Researcher: The target is the DUF4240 domain-containing protein from Cellulomonas composti: MTLDSEPPATLADFLPQFREYLGMYVPRCTYLSVCAFVAGYRWGAKDDTLGDFSEWMSERVATRPELGWPWLVLCELYPADELPDPVAFTDEQDAQAIEVLFGLLFDYYGISESTH

The starting antibody Fv, numbered sequentially along each chain, is: VH: EVQLQQSGPELVQPGASVKISCKTSGYTFTRFAIHWVKQSHGKSLEWIGGIYIRRDNISYKQSFKDKATLTVDKSSSTAYMELNSLTSEDSAVYYCATNSFAYWGQGTLVTVSA VL: DILLTQSPAILSVSPGERVSFSCRASQSVNYQLHWFQQRINGSPRLLIEYASVLKSGIPSRFSGSGSGTDFTLTINSVESEDIADYYCQQRYSTPWTFGSGTKLEIK

Co-folded model of the target and the binder:
Amino acid sequence: MTLDSEPPATLADFLPQFREYLGMYVPRCTYLSVCAFVAGYRWGAKDDTLGDFSEWMSERVATRPELGWPWLVLCELYPADELPDPVAFTDEQDAQAIEVLFGLLFDYYGISESTH
Amino acid sequence: EVQLQQSGPELVQPGASVKISCKTSGYTFTRFAIHWVKQSHGKSLEWIGGIYIRRDNISYKQSFKDKATLTVDKSSSTAYMELNSLTSEDSAVYYCATNSFAYWGQGTLVTVSA
Amino acid sequence: DILLTQSPAILSVSPGERVSFSCRASQSVNYQLHWFQQRINGSPRLLIEYASVLKSGIPSRFSGSGSGTDFTLTINSVESEDIADYYCQQRYSTPWTFGSGTKLEIK
């Protein structure tokens, strides 16, 4: 279980490693830092497959289709008209939101990886 | 409104094959994966596999890899599961489901009579 | 494969009582634990996602809690329409698995 010296080619290939070793990639394991890393990885890897994840989430969450995907993911956890400010999340709120984000990304990409 | 309409009951002999259809409506067919679930009489639910239509990706539970074949027809928004070499242990209700199991078909009863 | 053990197999309660369903995972599934209701002759119905998130259209008497390996579905005041089988499901790692179910009966 070592970091590969060659970065994965796509976000989909990287996500299992990112989920397993989250603290090695982000300085604080907050929902917003994980979202920023995911968005940034797409640009660095020239991987445009996250490009319609917002549309995927919009069809899944019909009540606020105008929101970007980070906020649509929070609609899976909170009423769409009462979204909390993720800057103020507790550690438990961050952990749950991060796990929901990974679950939705894995479902979107069709990733089926066991973790130990 | 999202609907998944499955084909009707099947009564088949051992060794035969059956192909179950799952016609979808009310959402963009290629957006969400279609999953298939087996429920034997008096038993729990068992995930068979899923077809991720956007990614041309199919995932099977290992025990079903030689039993089930998942396909789709995008032009008719229909998913299919074919079960081969049927035995009495394949007698069950089979469901399709989509959008992370938020929507389910009505189920298709397959009875393999020996 | 991750085994989900549901207990008890049968719960028999009176209308208006509070009831809890247990689901225990053989290894951590973090928050990837989901609850379904299945009425007789019906399809499974998703009640709770991610351990605790009540799906749209599900009555507020249903709630879920837990993380890791120990999870609970609760019906705060049971109604006759709640007669069903209840299943937990994990989607943490494939193959995705369901628990054996708990049958709810109304006295």
């Amino acid at each position: 279980m070592t970091l590969d010296s060659e970065p994965p080619a796509t976000l989909a290939d990287f996500l299992p490693q990112f989920r397993e070793y989250l603290g090695m990639y982000v300085p604080r394991c907050t929902y917003l830092s994980v979202c920023a890393f995911v968005a940034g990885y797409r640009w660095g890897a020239k991987d445009d497959t996250l490009g319609d994840f917002s549309e995927w989430m919009s069809e899944r969450v019909a009540t606020r289709p105008e929101l970007g995907w980070p906020w649509l993911v929070l609609c899976e956890l909170y009423p769409a008209d009462e979204l909390p400010d993720p800057v103020a999340f507790t550690d438990e709120q961050d952990a749950q939101a991060i796990e929901v984000l990974f679950g939705l990304l894995f479902d979107y990409y069709g990733i089926s990886e066991s973790t130990h | 409104e999202v609907q998944l309409q499955q084909s009707g009951p099947e009564l088949v002999q051992p060794g035969a094959s059956v192909k179950i259809s799952c016609k979808t409506s009310g959402y963009t067919f290629t957006r969400f994966a279609i999953h298939w679930v087996k429920q034997s009489h008096g038993k729990s639910l068992e995930w068979i596999g899923g077809i991720y239509i956007r990614r041309d990706n199919i995932s099977y539970k290992q025990s079903f890899k030689d039993k089930a074949t998942l396909t789709v027809d995008k032009s008719s928004s229909t998913a299919y599961m074919e079960l081969n070499s049927l035995t009495s242990e394949d007698s069950a209700v089979y469901y399709c489901a989509t959008n992370s199991f938020a929507y389910w078909g009505q189920g298709t009863l397959v009875t393999v009579s020996a | 494969d991750i085994l989900l053990t549901q207990s008890p197999a049968i719960l028999s309660v009176s209308p208006g009582e509070r009831v809890s369903f247990s689901c225990r995972a053989s290894q951590s599934v973090n928050y990837q634990l989901h609850w379904f209701q299945q009425r007789i002759n019906g399809s499974p119905r998703l009640l709770i996602e991610y351990a605790s998130v009540l799906k749209s259209g599900i009555p507020s008497r249903f709630s879920g809690s837990g993380s890791g390996t120990d999870f609970t579905l609760t019906i705060n005041s049971v109604e006759s329409e709640d007669i069903a089988d209840y299943y937990c499901q994990q989607r943490y790692s494939t193959p995705w698995t369901f628990g054996s179910g708990t049958k709810l009966e109304i006295k």

Modeller: All structures and binding outcomes here come from computation, and none from measurement.

Researcher: What does VL Y92K do, in CDR-L3?

Modeller: It leaves predicted binding about where it was. The tyrosine lies against target R19, and the lysine does too, although it brings like charges together. VL Q32 also loses its close fit with target E99. Neither change appears to cost much, but nothing is gained, so the parent sequence keeps its tyrosine.

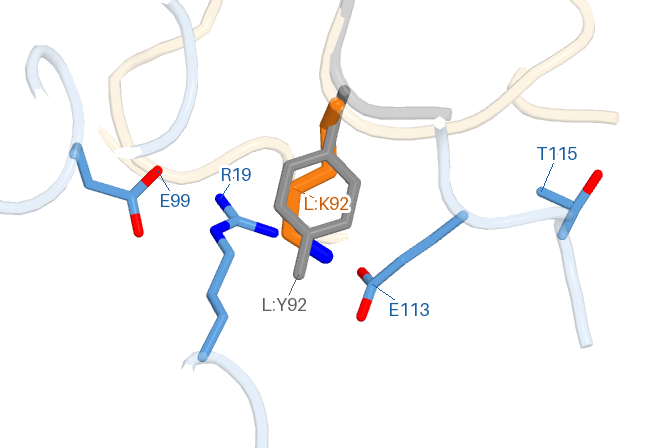
VL Y92K beside target R19, E99, E113 and T115, with the old side chain gray, the new one orange and the target's residues blue. Here and below, any dashes link polar atoms that lie close in one sampled model; a bond that most other predictions lack is treated as absent in the text.

Researcher: And VL V53H, in CDR-L2?

Modeller: That variant is a far poorer predicted binder. The valine rests against L77 on a target helix, a match of two nonpolar side chains. With histidine, the antibody has no reliable predicted placement on the target, so there are no new contacts to read. A larger, more polar ring may fit badly beside the leucine, but that is an inference. Valine stays.

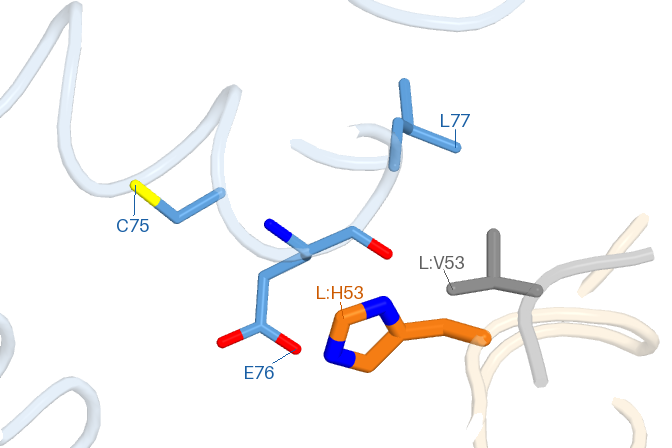
VL V53H with target C75, E76 and L77.

Researcher: What about VH I53P + VH I58T + VH S100T?

Modeller: Together they are predicted to weaken binding greatly. The isoleucines, both in CDR-H2, have no consistent contact with the target, while VH S100 in CDR-H3 hydrogen-bonds to target R60 and D107. The variant yields no trustworthy arrangement of the complex. Proline could distort its loop, or threonine's extra methyl could crowd position 100, but the blame cannot be assigned to any one swap. All three are dropped.

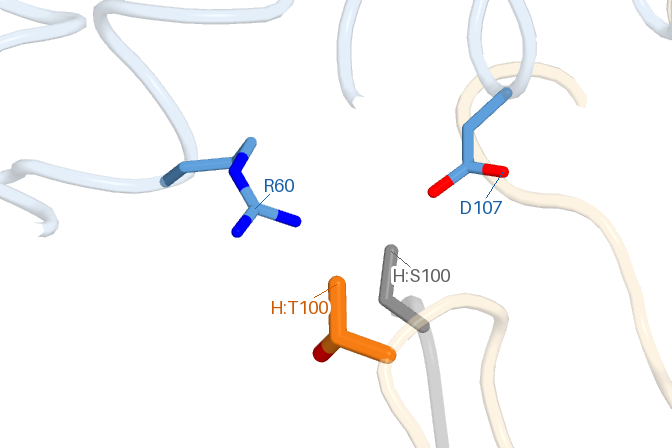
VH S100T, one of the three swaps, with target R60 and D107.

Researcher: How does VL S93V fare, in CDR-L3?

Modeller: It is predicted to strengthen binding. The serine only grazes E113, S114 and T115 in the target's C-terminal loop, and the valine only grazes E113. Meanwhile VL Y31 slips away from target E99, so the contacts do not explain the gain. A branched side chain might steady the CDR, though that is conjecture. VL S93V enters the parent sequence.

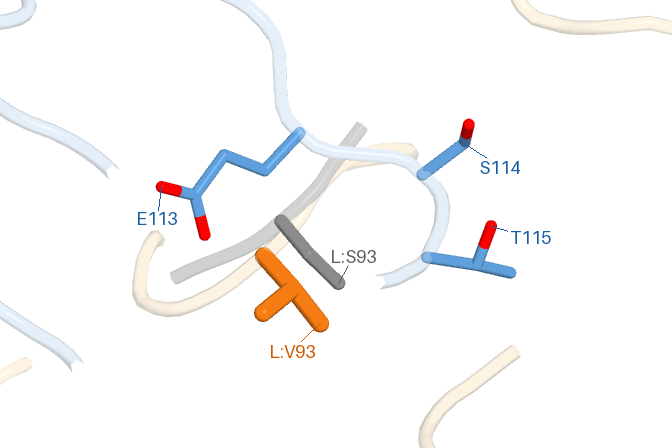
VL S93V with target E113, S114 and T115.

Researcher: What happens with VH S59H, in CDR-H2?

Modeller: This gives a better predicted binder. The serine hydrogen-bonds to target S112. Histidine instead bonds to the backbone of target G110 and leans on S112, and VL Y31 regains its contact with target E99. Glycine leaves the backbone around it accessible, and the larger ring probably helps by reaching that backbone while covering more of the loop. The swap is carried forward.

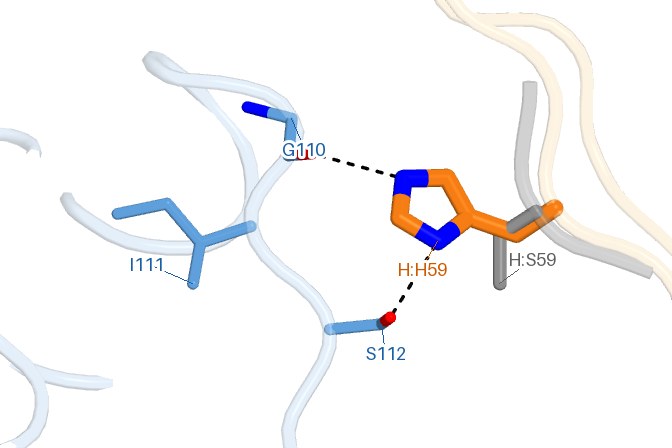
VH S59H with target G110, I111 and S112.

Researcher: And VH R54V, in the same CDR?

Modeller: Predicted binding weakens. The arginine forms a salt bridge with target D52, lies along target Y108, and hydrogen-bonds to that tyrosine's side chain and backbone. Valine is short and uncharged, and holds no lasting contact. A salt bridge appears between VL E49 and target R60, but it evidently does not make up for the loss. The parent sequence keeps the arginine.

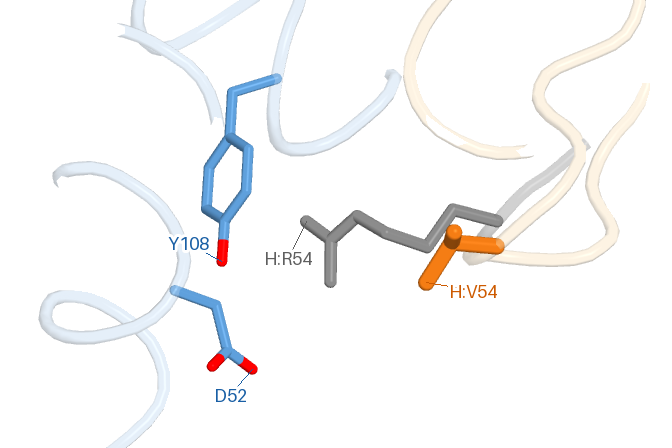
VH R54V with target D52 and Y108.

Researcher: What about its neighbour, with VH R55M?

Modeller: Binding is predicted to stay much the same. Arginine and methionine both rest against target Y109, which suggests that a long side chain serves here with or without a charge. VH R54 also loses its salt bridge to target D52 and its bond to the side chain of target Y108. Since that costs little, the value of VH R54 may lie more in its remaining hold on Y108 than in the salt bridge. The swap is not adopted.

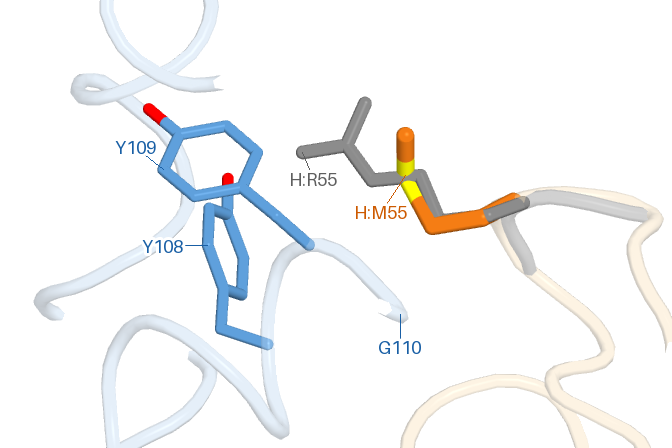
VH R55M with target Y108, Y109 and G110.

Researcher: What does VL Q32G do, in CDR-L1?

Modeller: It is predicted to diminish binding. The glutamine fits against target E99 and hydrogen-bonds to it, as an amide readily does with a carboxylate. Glycine hardly reaches it. VL Y50 picks up contact with E99, and VH N99 engages target D107, but VH T28 loses its hydrogen bonds to target E59 and VH R31 parts from target E55. Removing the side chain seems to shift how the whole Fv sits. Glutamine is retained.

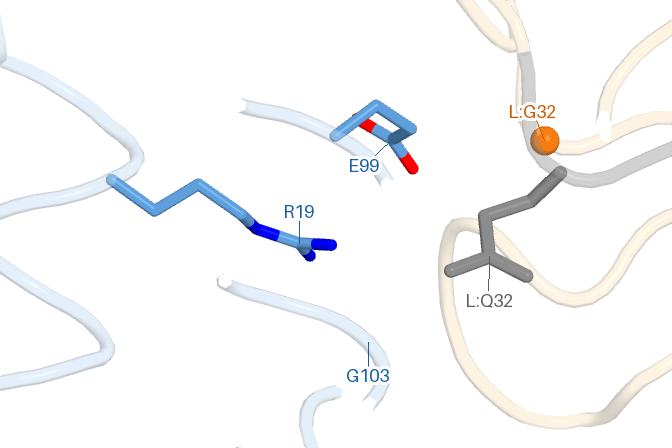
VL Q32G with target R19, E99 and G103.

Researcher: And VL Y31R, just before it?

Modeller: Predicted binding is much weaker. The tyrosine spreads across A95, Q96 and E99 on a target helix. Arginine still meets Q96 and E99, but it gives up A95 and forms no salt bridge with the glutamate. VL Y50 and VL Y92 lose their backbone hydrogen bonds to target Q96 and R19, and VH R31 fits less closely against target E59.

There are gains: VH R55 bonds to the backbone of target Y109, and VL E49 pairs with target R60, though VL K55 also brings a like charge near R60. I infer that this patch suits a flat ring better than a positive charge, despite the acid nearby. Tyrosine stays.

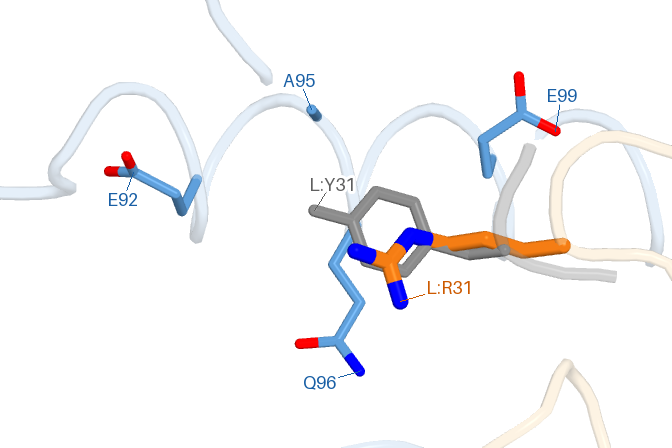
VL Y31R with target E92, A95, Q96 and E99.

Researcher: How about VH S100G, in CDR-H3?

Modeller: It makes little difference to predicted binding. The serine's hydrogen bonds to target R60 and D107 disappear, and glycine merely brushes R60. VL E49 gains a salt bridge to R60, which may compensate, while VH R54 loses a hydrogen bond to target Y108. The hydroxyl therefore looks dispensable, although this does not tell us whether the bulkier threonine was at fault earlier. The parent sequence is unchanged.

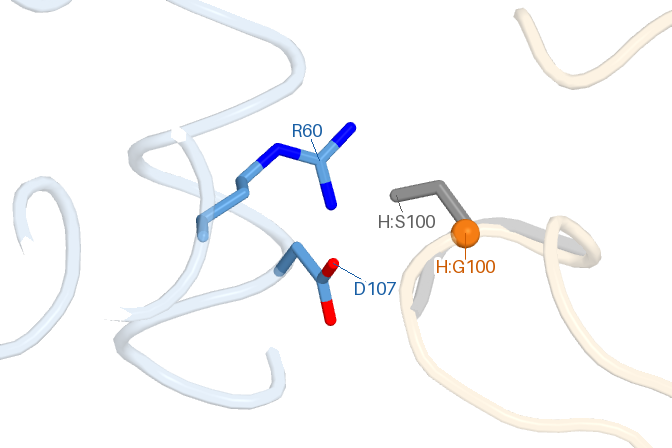
VH S100G with target R60 and D107.

Researcher: What comes of VH R31S, in CDR-H1?

Modeller: It is predicted to weaken binding sharply. The arginine stretches over target E55, W56 and E59 and makes a salt bridge with E59. Serine keeps the backbone hydrogen bond to W56 and can bond to E59, but supplies neither the charge nor the broad contact. VH T28 and VH F32 lose their hold on E59 too. A long, positive side chain probably anchors the whole CDR on this acidic helix, so the serine is discarded.

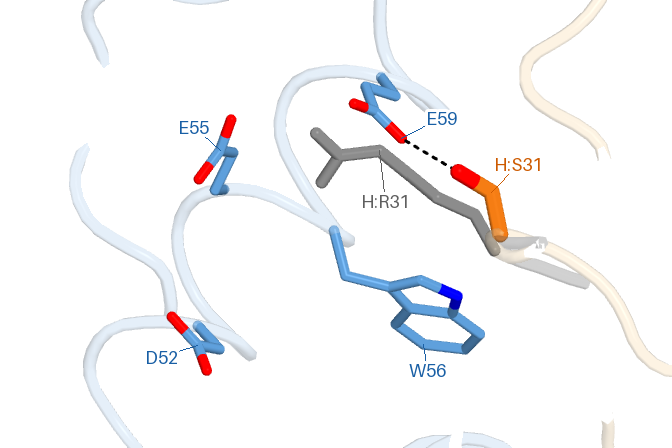
VH R31S with target D52, E55, W56 and E59.

Researcher: And VH R31K + VH N57R + VL S52T?

Modeller: That combination is predicted to boost binding. VH K31 no longer covers target E55, but it still lies against target W56 and E59 and keeps both the backbone bond to W56 and the salt bridge with E59. In CDR-H2, VH N57 bonds to the backbone of target G110, and the longer arginine reaches the backbone of Y109 as well. In CDR-L2, VL T52 preserves the serine's hydrogen bond to target Q96. Elsewhere, VH R54 loses a bond to target Y108.

The added backbone contact is a plausible source of the gain, but no variant separates the swaps. All three join the parent sequence.

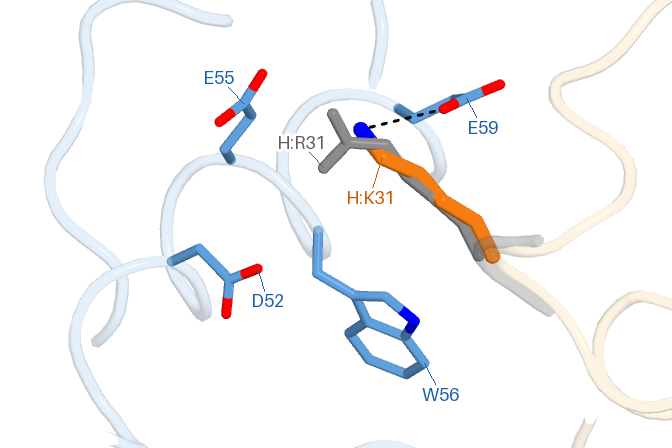
VH R31K, one of the three swaps, with target D52, E55, W56 and E59.

Researcher: What does VH Y27S do, in CDR-H1?

Modeller: The result is a poorer predicted binder. The tyrosine only skims target E59, and serine has no regular contact at all. The larger changes are nearby: VH T28 loses its hydrogen bonds to E59, and VH F32 comes away from target W56, although VH N99 gains contact with target D107. The ring likely supports the shape of CDR-H1, positioning the residues that do meet the target. It stays in the parent sequence.

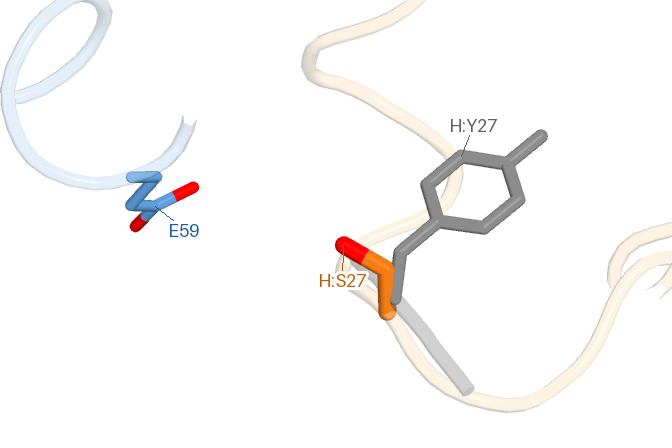
VH Y27S with target E59.

Researcher: And next door, VH T28Y?

Modeller: Binding is predicted to diminish. Threonine hydrogen-bonds to target E59 through both its backbone and its hydroxyl, whereas tyrosine just lies against it. In CDR-H3, VH N99 and VH S100 lose their bonds to target R60, and N99 turns to target D107. A short side chain probably lets the backbone and hydroxyl approach the carboxylate together, which a bulky ring would hinder. Threonine is kept.

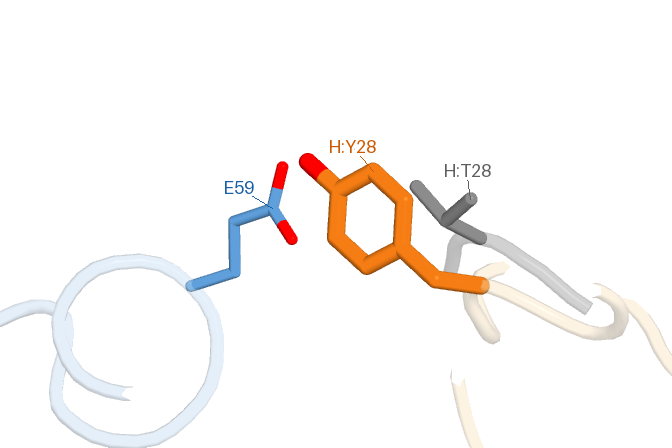
VH T28Y with target E59.

Researcher: What about VL T94F, in CDR-L3?

Modeller: Predicted binding is essentially unchanged. The threonine sits against target S112, pairs its backbone with those of target E113 and T115, and bonds to the E113 backbone through its hydroxyl. Phenylalanine gives up those bonds, but stays against S112 and makes a backbone hydrogen bond to it. VL Q32 also gains a bond to the backbone of target E99. The target's terminal loop seems able to accommodate either residue, and the swap is not taken up.

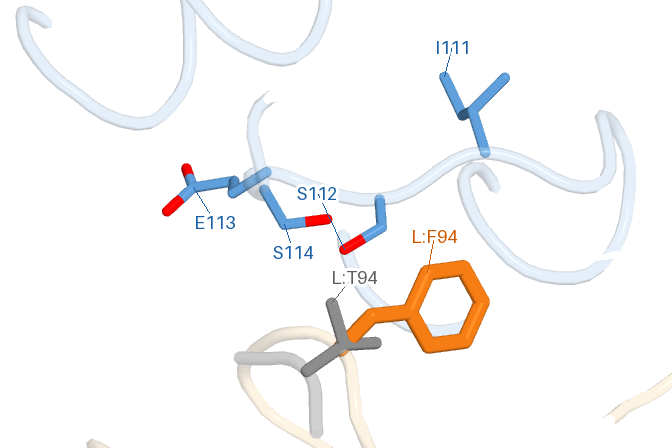
VL T94F with target I111, S112, E113 and S114.

Researcher: Which design is best overall?

Modeller: The one carrying VH R31K + VH N57R + VH S59H + VL S52T + VL S93V. It is a far better predicted binder than the start, and its interface is modelled with confidence. Its sequence is: VH: EVQLQQSGPELVQPGASVKISCKTSGYTFTKFAIHWVKQSHGKSLEWIGGIYIRRDRIHYKQSFKDKATLTVDKSSSTAYMELNSLTSEDSAVYYCATNSFAYWGQGTLVTVSA VL: DILLTQSPAILSVSPGERVSFSCRASQSVNYQLHWFQQRINGSPRLLIEYATVLKSGIPSRFSGSGSGTDFTLTINSVESEDIADYYCQQRYVTPWTFGSGTKLEIK

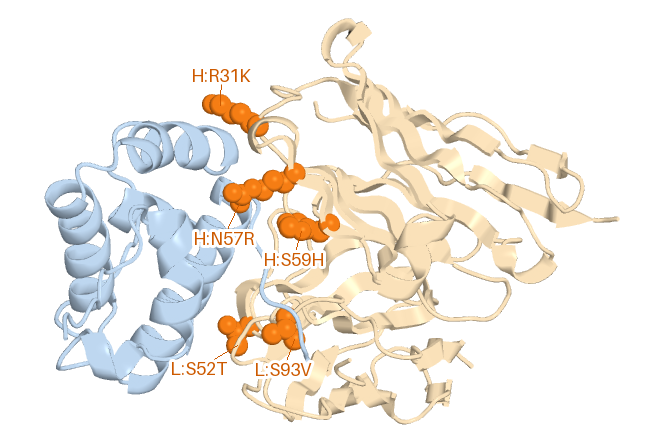
The whole final complex, with the target pale blue, the binder pale orange and the side chains that differ from the start as orange spheres.

Researcher: So what does this target want from a binder?

Modeller: Around target W56 and E59, the predictions favor a long, positive side chain at VH 31 and a small hydrogen-bonding one at VH 28, with the ring of VH Y27 apparently supporting them and VH F32 lying across the helix. Along target Y108 to S112, they favor side chains that reach the tyrosines or bond to exposed backbone: arginine at VH 54, histidine at VH 59 and possibly arginine at VH 57.

On the VL side, they favor an aromatic ring at position 31 over target A95, Q96 and E99, an amide at 32 for target E99, and a compact nonpolar residue at 53 against target L77. Valine is preferred to serine at VL 93, for reasons that remain unclear. VH 55, VL 92 and VL 94 each tolerate a quite different residue, and VH 100 tolerates glycine.

The predictions argue against cutting VH 27, VH 31, VH 54 or VL 32 down to a small residue, and against bulky rings at VH 28 or VL 53. They also caution against trading the ring at VL 31 for a positive charge simply because the target is acidic there.